# Minibinder design against a Clostridium PTS EIIB type-3 domain-containing protein

Target sequence: MVNILVLCAGGMTSSLFVSKIVSEANKLGYNSTMEILSNKHKEDLDDKAIRFYYGGASLNKVNIKAQEEFYKTVKFVFLAPQVKYAFNDISEALKIYDIPCKVIDSMAFGRMNGKWVIDTLVDCRILAV

Starting binder sequence: SVEEFFREFLRMARRYEKAVGGKLTEEVEEDFAYIVLGYPRALEELFPDPEELPKARREFLELLKREAEETGSKHLKFAVRVVEAFLKEN

Modelled complex:
Amino acid sequence: MVNILVLCAGGMTSSLFVSKIVSEANKLGYNSTMEILSNKHKEDLDDKAIRFYYGGASLNKVNIKAQEEFYKTVKFVFLAPQVKYAFNDISEALKIYDIPCKVIDSMAFGRMNGKWVIDTLVDCRILAV
Amino acid sequence: SVEEFFREFLRMARRYEKAVGGKLTEEVEEDFAYIVLGYPRALEELFPDPEELPKARREFLELLKREAEETGSKHLKFAVRVVEAFLKEN
């Protein structure tokens, strides 16, 4: 399972944008689903499936540590551009677990361009071509 | 609802305004305009019915105009102009 987080200003915005990401991924032949970021973890046996977790940008060292076993499975964290002001704090908290963090391009967000996210994951070798 | 979606937008916009120190430079305008555009575009996912989508977008704009007037925020006034332009083209 490839676990990816997409964090926005709020739950409604994150779910809508992530639905575009999942749609684009599946059009490209990936096996992707979306799930709300929570305190519960679902075990999955498909190492090639992608799960996009969506939620608000409230990550810190404390809540990451509280779910340490889950965050050890996270491959990438995206921040929507409207929460870019939290990038330094969140990326530093993620660095302890070697989790890459990137701000989504504001134009990609404004156009609801989910392909930008998929292309980034391919460029970073998180996803195979 | 449109009102719930607008409240999420409003919380974001007020935080963004604080994060940029109340500034509305050319760089801030370009960045914020793209951020703002994502919201009326995303309403399509909440209101996929082509008869309801324009109504929802106009309601979003009216809530935004009210808030911009009540607060006097130049960022919200700028967002009004961005959404108005979006609606003329869409």

All structures and binding effects here are model predictions, and experiments could show something different.

## E8->L

Binder E8, in helix 1, lies against target G10 and M12 and hydrogen bonds to T13 and to the backbone of M12 and T13. With leucine there, the binder is far less likely to bind, by the model, and has no reliable placement on the target. Leucine cannot accept hydrogen bonds, which suggests that hydrophobic contact cannot replace the carboxylate's role. The starting design remains the current lead.

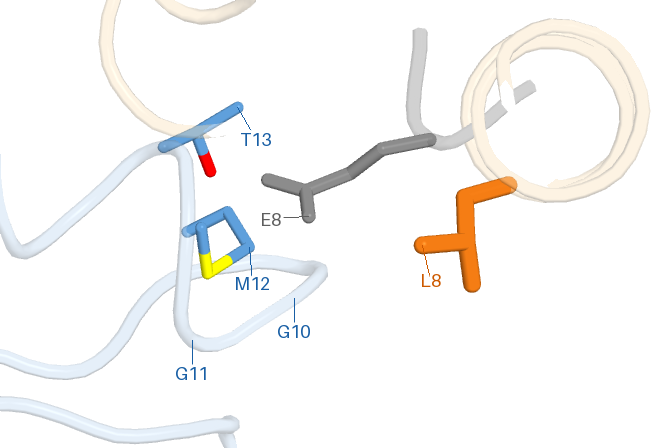
E8->L beside target G10, G11, M12 and T13, with the old side chain gray, the new one orange and target residues blue. Dashes in these pictures mark polar contacts in a single prediction; only those that persist from model to model count as bonds in the text.

## E8->K

Lysine replaces the same glutamate that hydrogen bonds to target M12 and T13. This mutation is predicted to diminish binding sharply, again leaving the pose uncertain. Lysine is long and polar, but it donates hydrogen bonds, whereas the target's backbone NH groups probably need an acceptor.

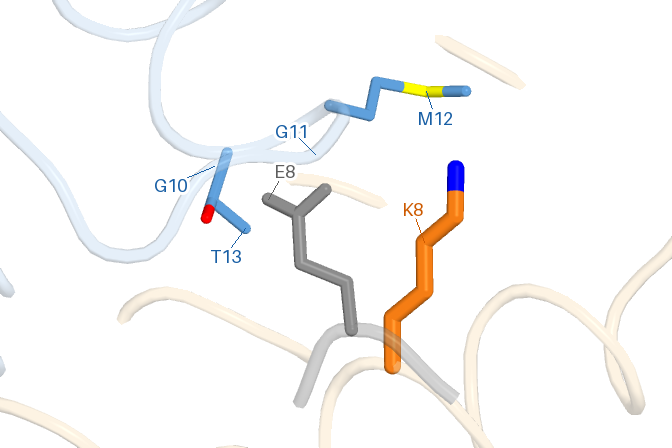
E8->K with target G10, G11, M12 and T13.

## F5->Y + E8->L + Y34->Q

Alongside the leucine at position 8, this variant alters binder F5, which rests on target M12 and L16, and Y34 in helix 2, which covers target S106 and M107. The predicted effect is strongly negative, and no dependable complex emerges. E8->L does as much alone, so little can be learned about the other two mutations.

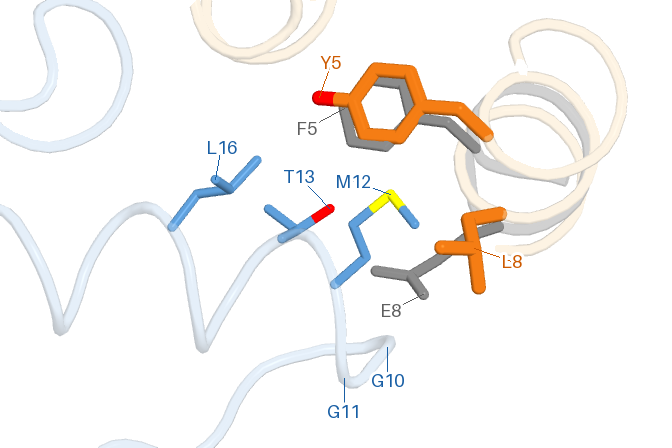
E8->L and F5->Y with target G10 through T13 and L16.

## S1->E + G38->K + E45->K

Binder S1, at the N-terminus, grazes target M12. In helix 2, G38 lightly touches target F109, G110 and M112, while E45 meets target L16 and forms a salt bridge with K20. The variant is much less likely to bind, by the model, which cannot place it with confidence. Repulsion between K45 and target K20 is plausible, as is crowding at position 38, but neither is tested separately.

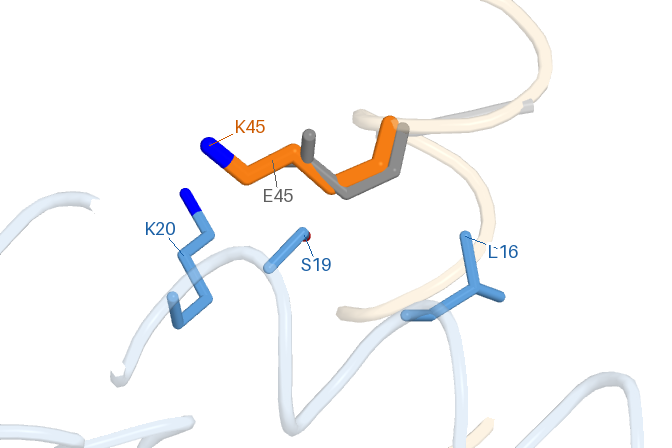
E45->K near target L16, S19 and K20, with the variant laid onto the earlier design's pose.

## Y34->W

Binder Y34 lies over target S106 and M107. Tryptophan here is predicted to boost binding, and the variant becomes the current lead. W34 keeps those contacts and also reaches target R111. The larger ring probably covers more of this helical surface, and its electron-rich face is a suitable neighbor for arginine.

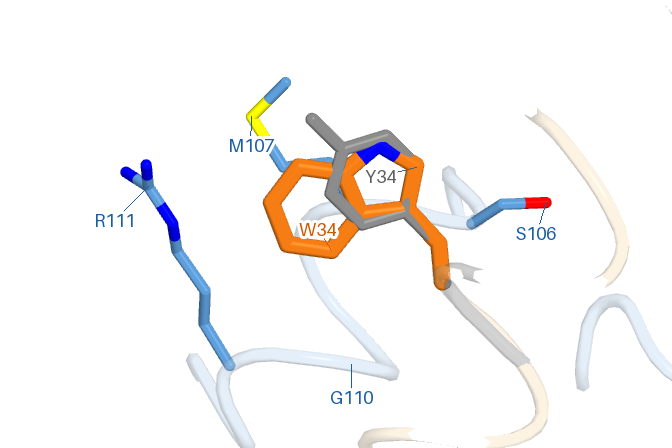
Y34->W with target S106, M107, G110 and R111.

## E4->N + E8->R + E45->N

Binder E4, in helix 1, only brushes target M12, whereas E8 hydrogen bonds to target M12 and T13, and E45 pairs with target K20. Replacing all three has a large negative predicted effect. N4 drifts out of contact, R8 merely skims target G11 and M12, and N45 keeps target L16 but not the salt bridge. A new hydrogen bond from binder R15 to target Y85 does not compensate. The lost polar interactions are the likely cause, though their shares are unknown.

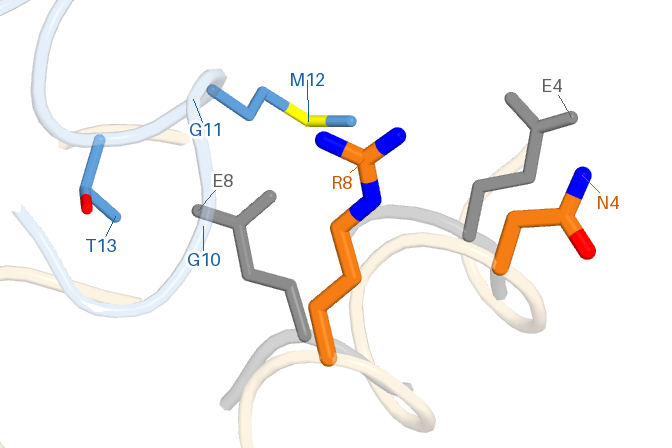
E8->R and E4->N with target G10 through T13.

## A42->E

Binder A42, in helix 2, sits against the hydrophobic target residues L16 and M112. Glutamate makes the binder far less likely to bind, by the model. E42 touches target T13 and L16 and hydrogen bonds to S15, but binder E8 loses its bond to the target M12 backbone. Fitting a longer, charged side chain into this nonpolar spot probably costs more than the new bond returns.

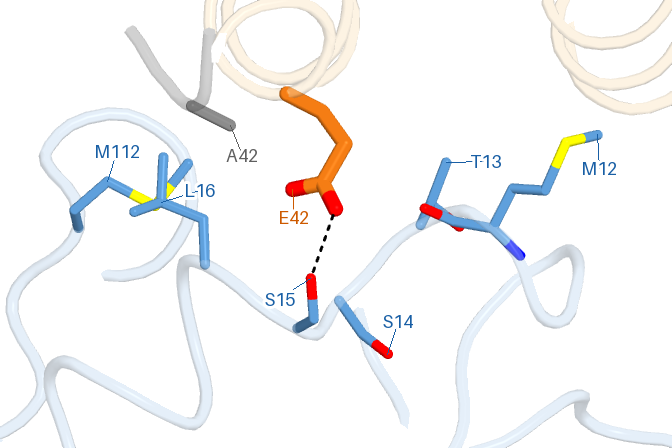
A42->E with target M12 through L16 and M112.

## L63->Y

Binder L63 lies in helix 3 and makes no lasting contact with the target. Predicted binding is about the same with tyrosine, so the current lead keeps leucine. Y63 is also off the interface. A few contacts shift elsewhere, such as binder E8 trading target G10 for G11, without apparent consequence.

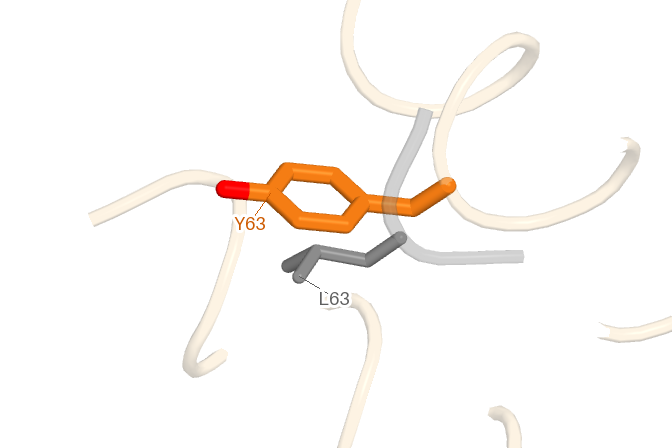
L63->Y, with no target residue near enough to be drawn.

## A19->G

The methyl group of binder A19, in helix 1, rests on target Y85. Removing it leaves predicted binding essentially unchanged, and the mutation is not carried forward. G19 only grazes Y85, and binder Y16 moves from target Y85 to Q82. The methyl contact seems to contribute little.

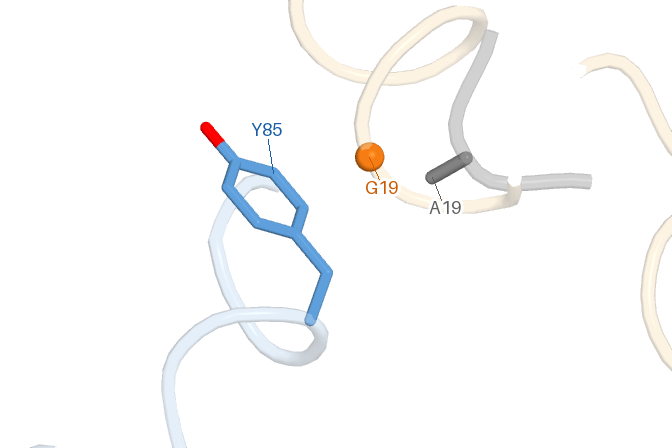
A19->G beside target Y85.

## P40->A

Binder P40 sits in helix 2 between the interface residues Y39 and R41, without engaging the target itself. The predicted effect of alanine is positive, and this variant takes over as the current lead, with W34 retained. A40 makes no lasting target contact either, and the shifts elsewhere resemble those in the two preceding, neutral variants, so contacts do not explain the gain. Alanine restores a backbone NH that proline lacks and may steady the helix.

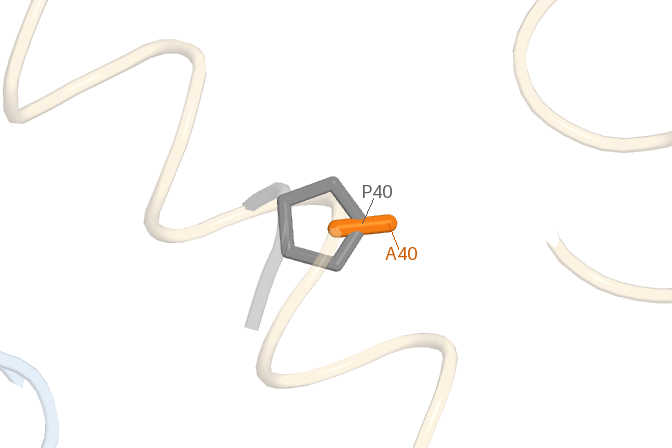
P40->A, with no target residue close enough to show.

## A19->Y

A large aromatic replaces binder A19, the small residue next to target Y85. The variant is less likely to bind, by the model, and is set aside. Y19 reaches both target K84 and Y85, and binder R15 gains a hydrogen bond to Y85, but binder L46 loses target M12. Added bulk at this edge may disturb the fit elsewhere.

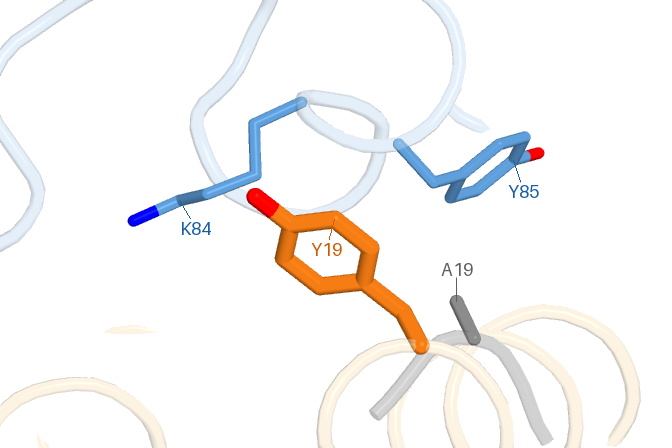
A19->Y with target K84 and Y85.

## W34->L

In the current lead, binder W34 spans target S106, M107, G110 and R111. Leucine is predicted to diminish binding, so tryptophan stays. L34 holds on to S106 and M107 but falls short of G110 and R111. Together with the earlier gain over tyrosine, this suggests that the position rewards a broad ring more than hydrophobicity alone.

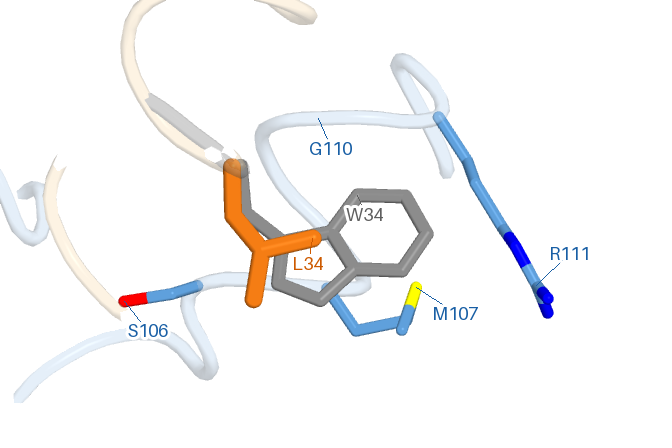
W34->L with target S106, M107, G110 and R111.

## E8->R + R41->D + E45->S

Binder E8 supplies the hydrogen bonds to target M12 and T13, and E45 the salt bridge to target K20. R41, in helix 2, hydrogen bonds to the target G110 backbone and lies along R111 and M112. The predicted effect is heavily negative. R8 has only glancing contact with target G11 and M12, D41 with M112, and S45 retains just L16. Each position loses its polar interaction, so the decline cannot be assigned to any one.

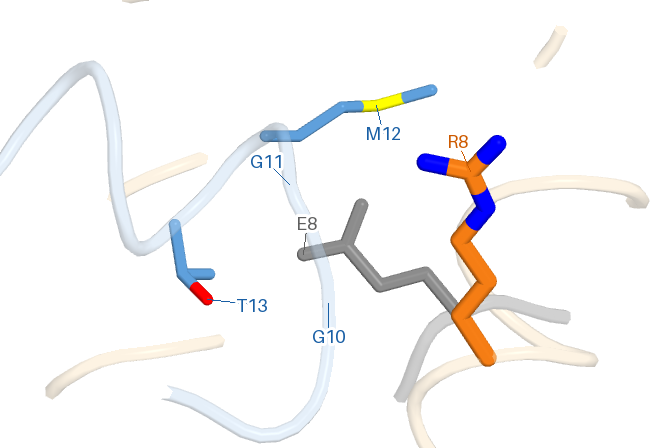
E8->R with target G10 through T13.

## E4->D + A19->G + D31->R

Binder E4 skims target M12 and A19 meets target Y85, while D31, in helix 2, forms a salt bridge with target K84 and a hydrogen bond with S106. By the model, this combination is much less likely to bind. The binder shifts, none of the new residues stays in contact, and Y39 loses its hydrogen bond to target Q82. Since A19->G was neutral on an earlier lead and E4->D is conservative, the charge reversal facing K84 is the main suspect, though it is not isolated.

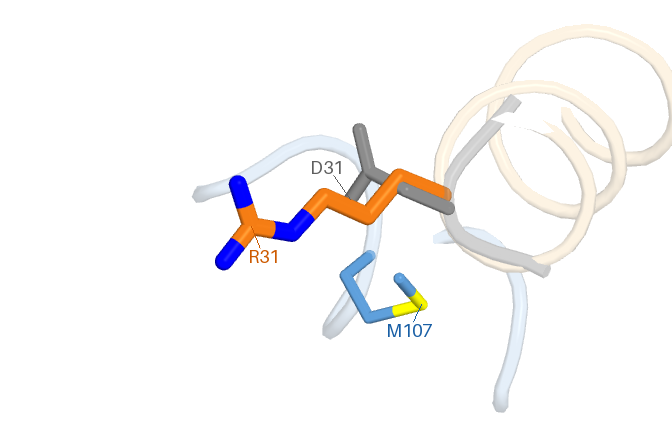
D31->R near target M107, with the old binder laid onto the new pose.

## E8->R + M12->E + D31->H

Binder M12, in helix 1, nestles against target A9 and Q82. It changes here along with E8, the partner of target M12 and T13, and D31, the partner of target K84 and S106. The mutations are predicted to diminish binding severely, and the model settles on no trustworthy pose. Losing E8 could account for this by itself, although placing a charge at position 12 and removing the one at 31 may add to it.

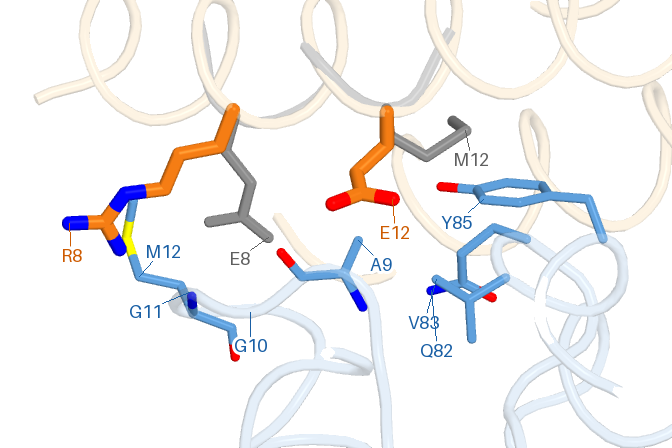
E8->R and M12->E with target A9 through M12, Q82, V83 and Y85, the variant laid onto the earlier design's pose.

## A42->E with A40 present

In the current lead, binder A42 only lightly touches target T13, L16 and M112. The predicted effect of glutamate is negative, though less so than on the earlier lead. E42 presses more fully against all three residues but makes no hydrogen bond or salt bridge. The extra contact probably fails to offset the cost of shielding a carboxylate from water.

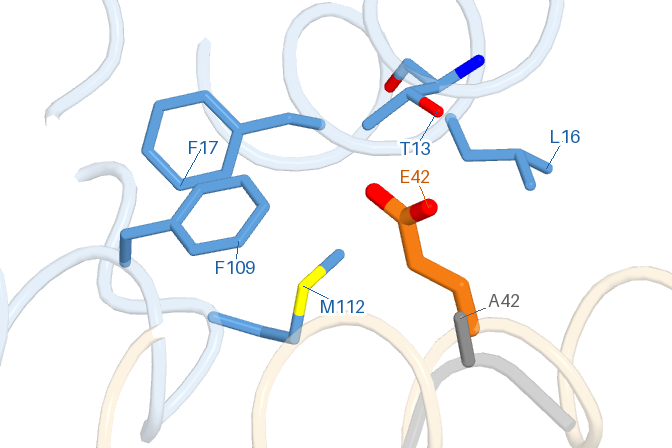
A42->E with target T13, L16, F17, F109 and M112.

## E4->A + A19->G + L87->F

Binder E4 brushes target M12, A19 rests on target Y85, and L87, in helix 4, is off the interface. This variant is more likely to bind, by the model, and all three mutations enter the current lead. A4 and G19 touch their target neighbors only faintly, and F87 stays out of contact. Elsewhere, binder Y16 gains contact with target Q82 and A42 with target T13. A subtle change in the binder's packing or seating may be responsible, but no single mutation can be credited.

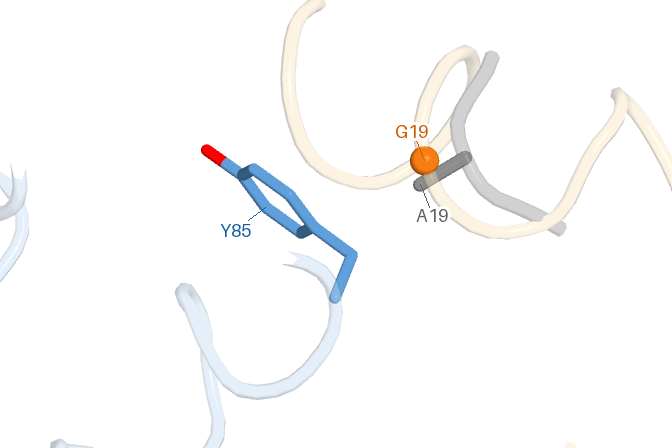
A19->G next to target Y85.

## G38->E

Binder G38 passes close to target F109, G110 and M112, just grazing them. Glutamate is predicted to diminish binding, and the current lead keeps glycine. E38 makes fuller contact with those residues. Binder Y39 gains a hydrogen bond to target T13 but loses F109, and binder A42 loses T13. The space seems too tight or too nonpolar for a long, charged side chain, which also fits the earlier variant containing G38->K.

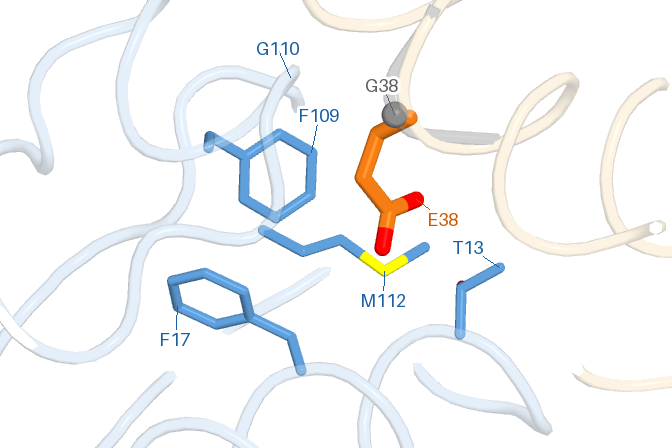
G38->E with target T13, F17, F109, G110 and M112.

## K65->R

Binder K65, in helix 3, has no sustained contact with the target. Arginine makes no appreciable difference to predicted binding and is not adopted. R65 preserves the charge and likewise stays off the interface, which probably explains the result.

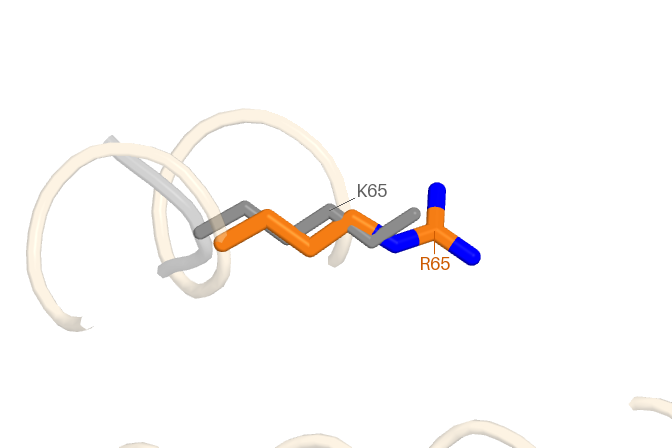
K65->R, with no target residue within drawing range.

## The resulting design

The best design overall carries E4->A + A19->G + Y34->W + P40->A + L87->F. By the model, it is far more likely to bind than the starting design, and its interface is predicted with confidence.

Final binder sequence: SVEAFFREFLRMARRYEKGVGGKLTEEVEEDFAWIVLGYARALEELFPDPEELPKARREFLELLKREAEETGSKHLKFAVRVVEAFFKEN

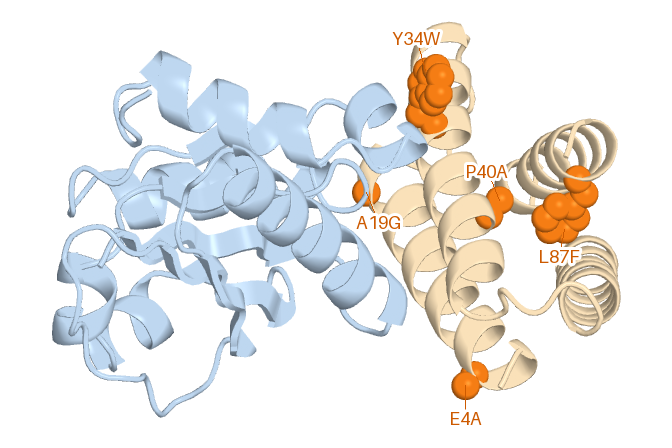
The whole final complex, with the target pale blue, the binder pale orange and side chains that differ from the start shown as orange spheres.

## What this target wants from a binder

The predictions favor a glutamate at binder position 8, hydrogen bonding to target M12 and T13 where a glycine-rich loop enters a helix. Every variant that replaces it is predicted to bind far less well. They also favor tryptophan at position 34, across target S106, M107 and R111, over tyrosine or leucine.

Binder D31 pairs with target K84 and S106, R41 with the G110 backbone, and E45 with K20. The predictions support keeping these charges, though each was changed only in combination. The remaining interface is largely hydrophobic or aromatic: binder F5 and L46 meet target M12, binder M12, Y16 and I35 gather around target Q82, and binder Y39 lies on target T13 and F109 while hydrogen bonding to Q82. None of these was varied alone.

Small residues are favored at binder positions 19, 38 and 42, as is alanine over proline at 40. The modelled results argue against tyrosine at 19 and glutamate at 38 or 42, even though each adds contact with the target.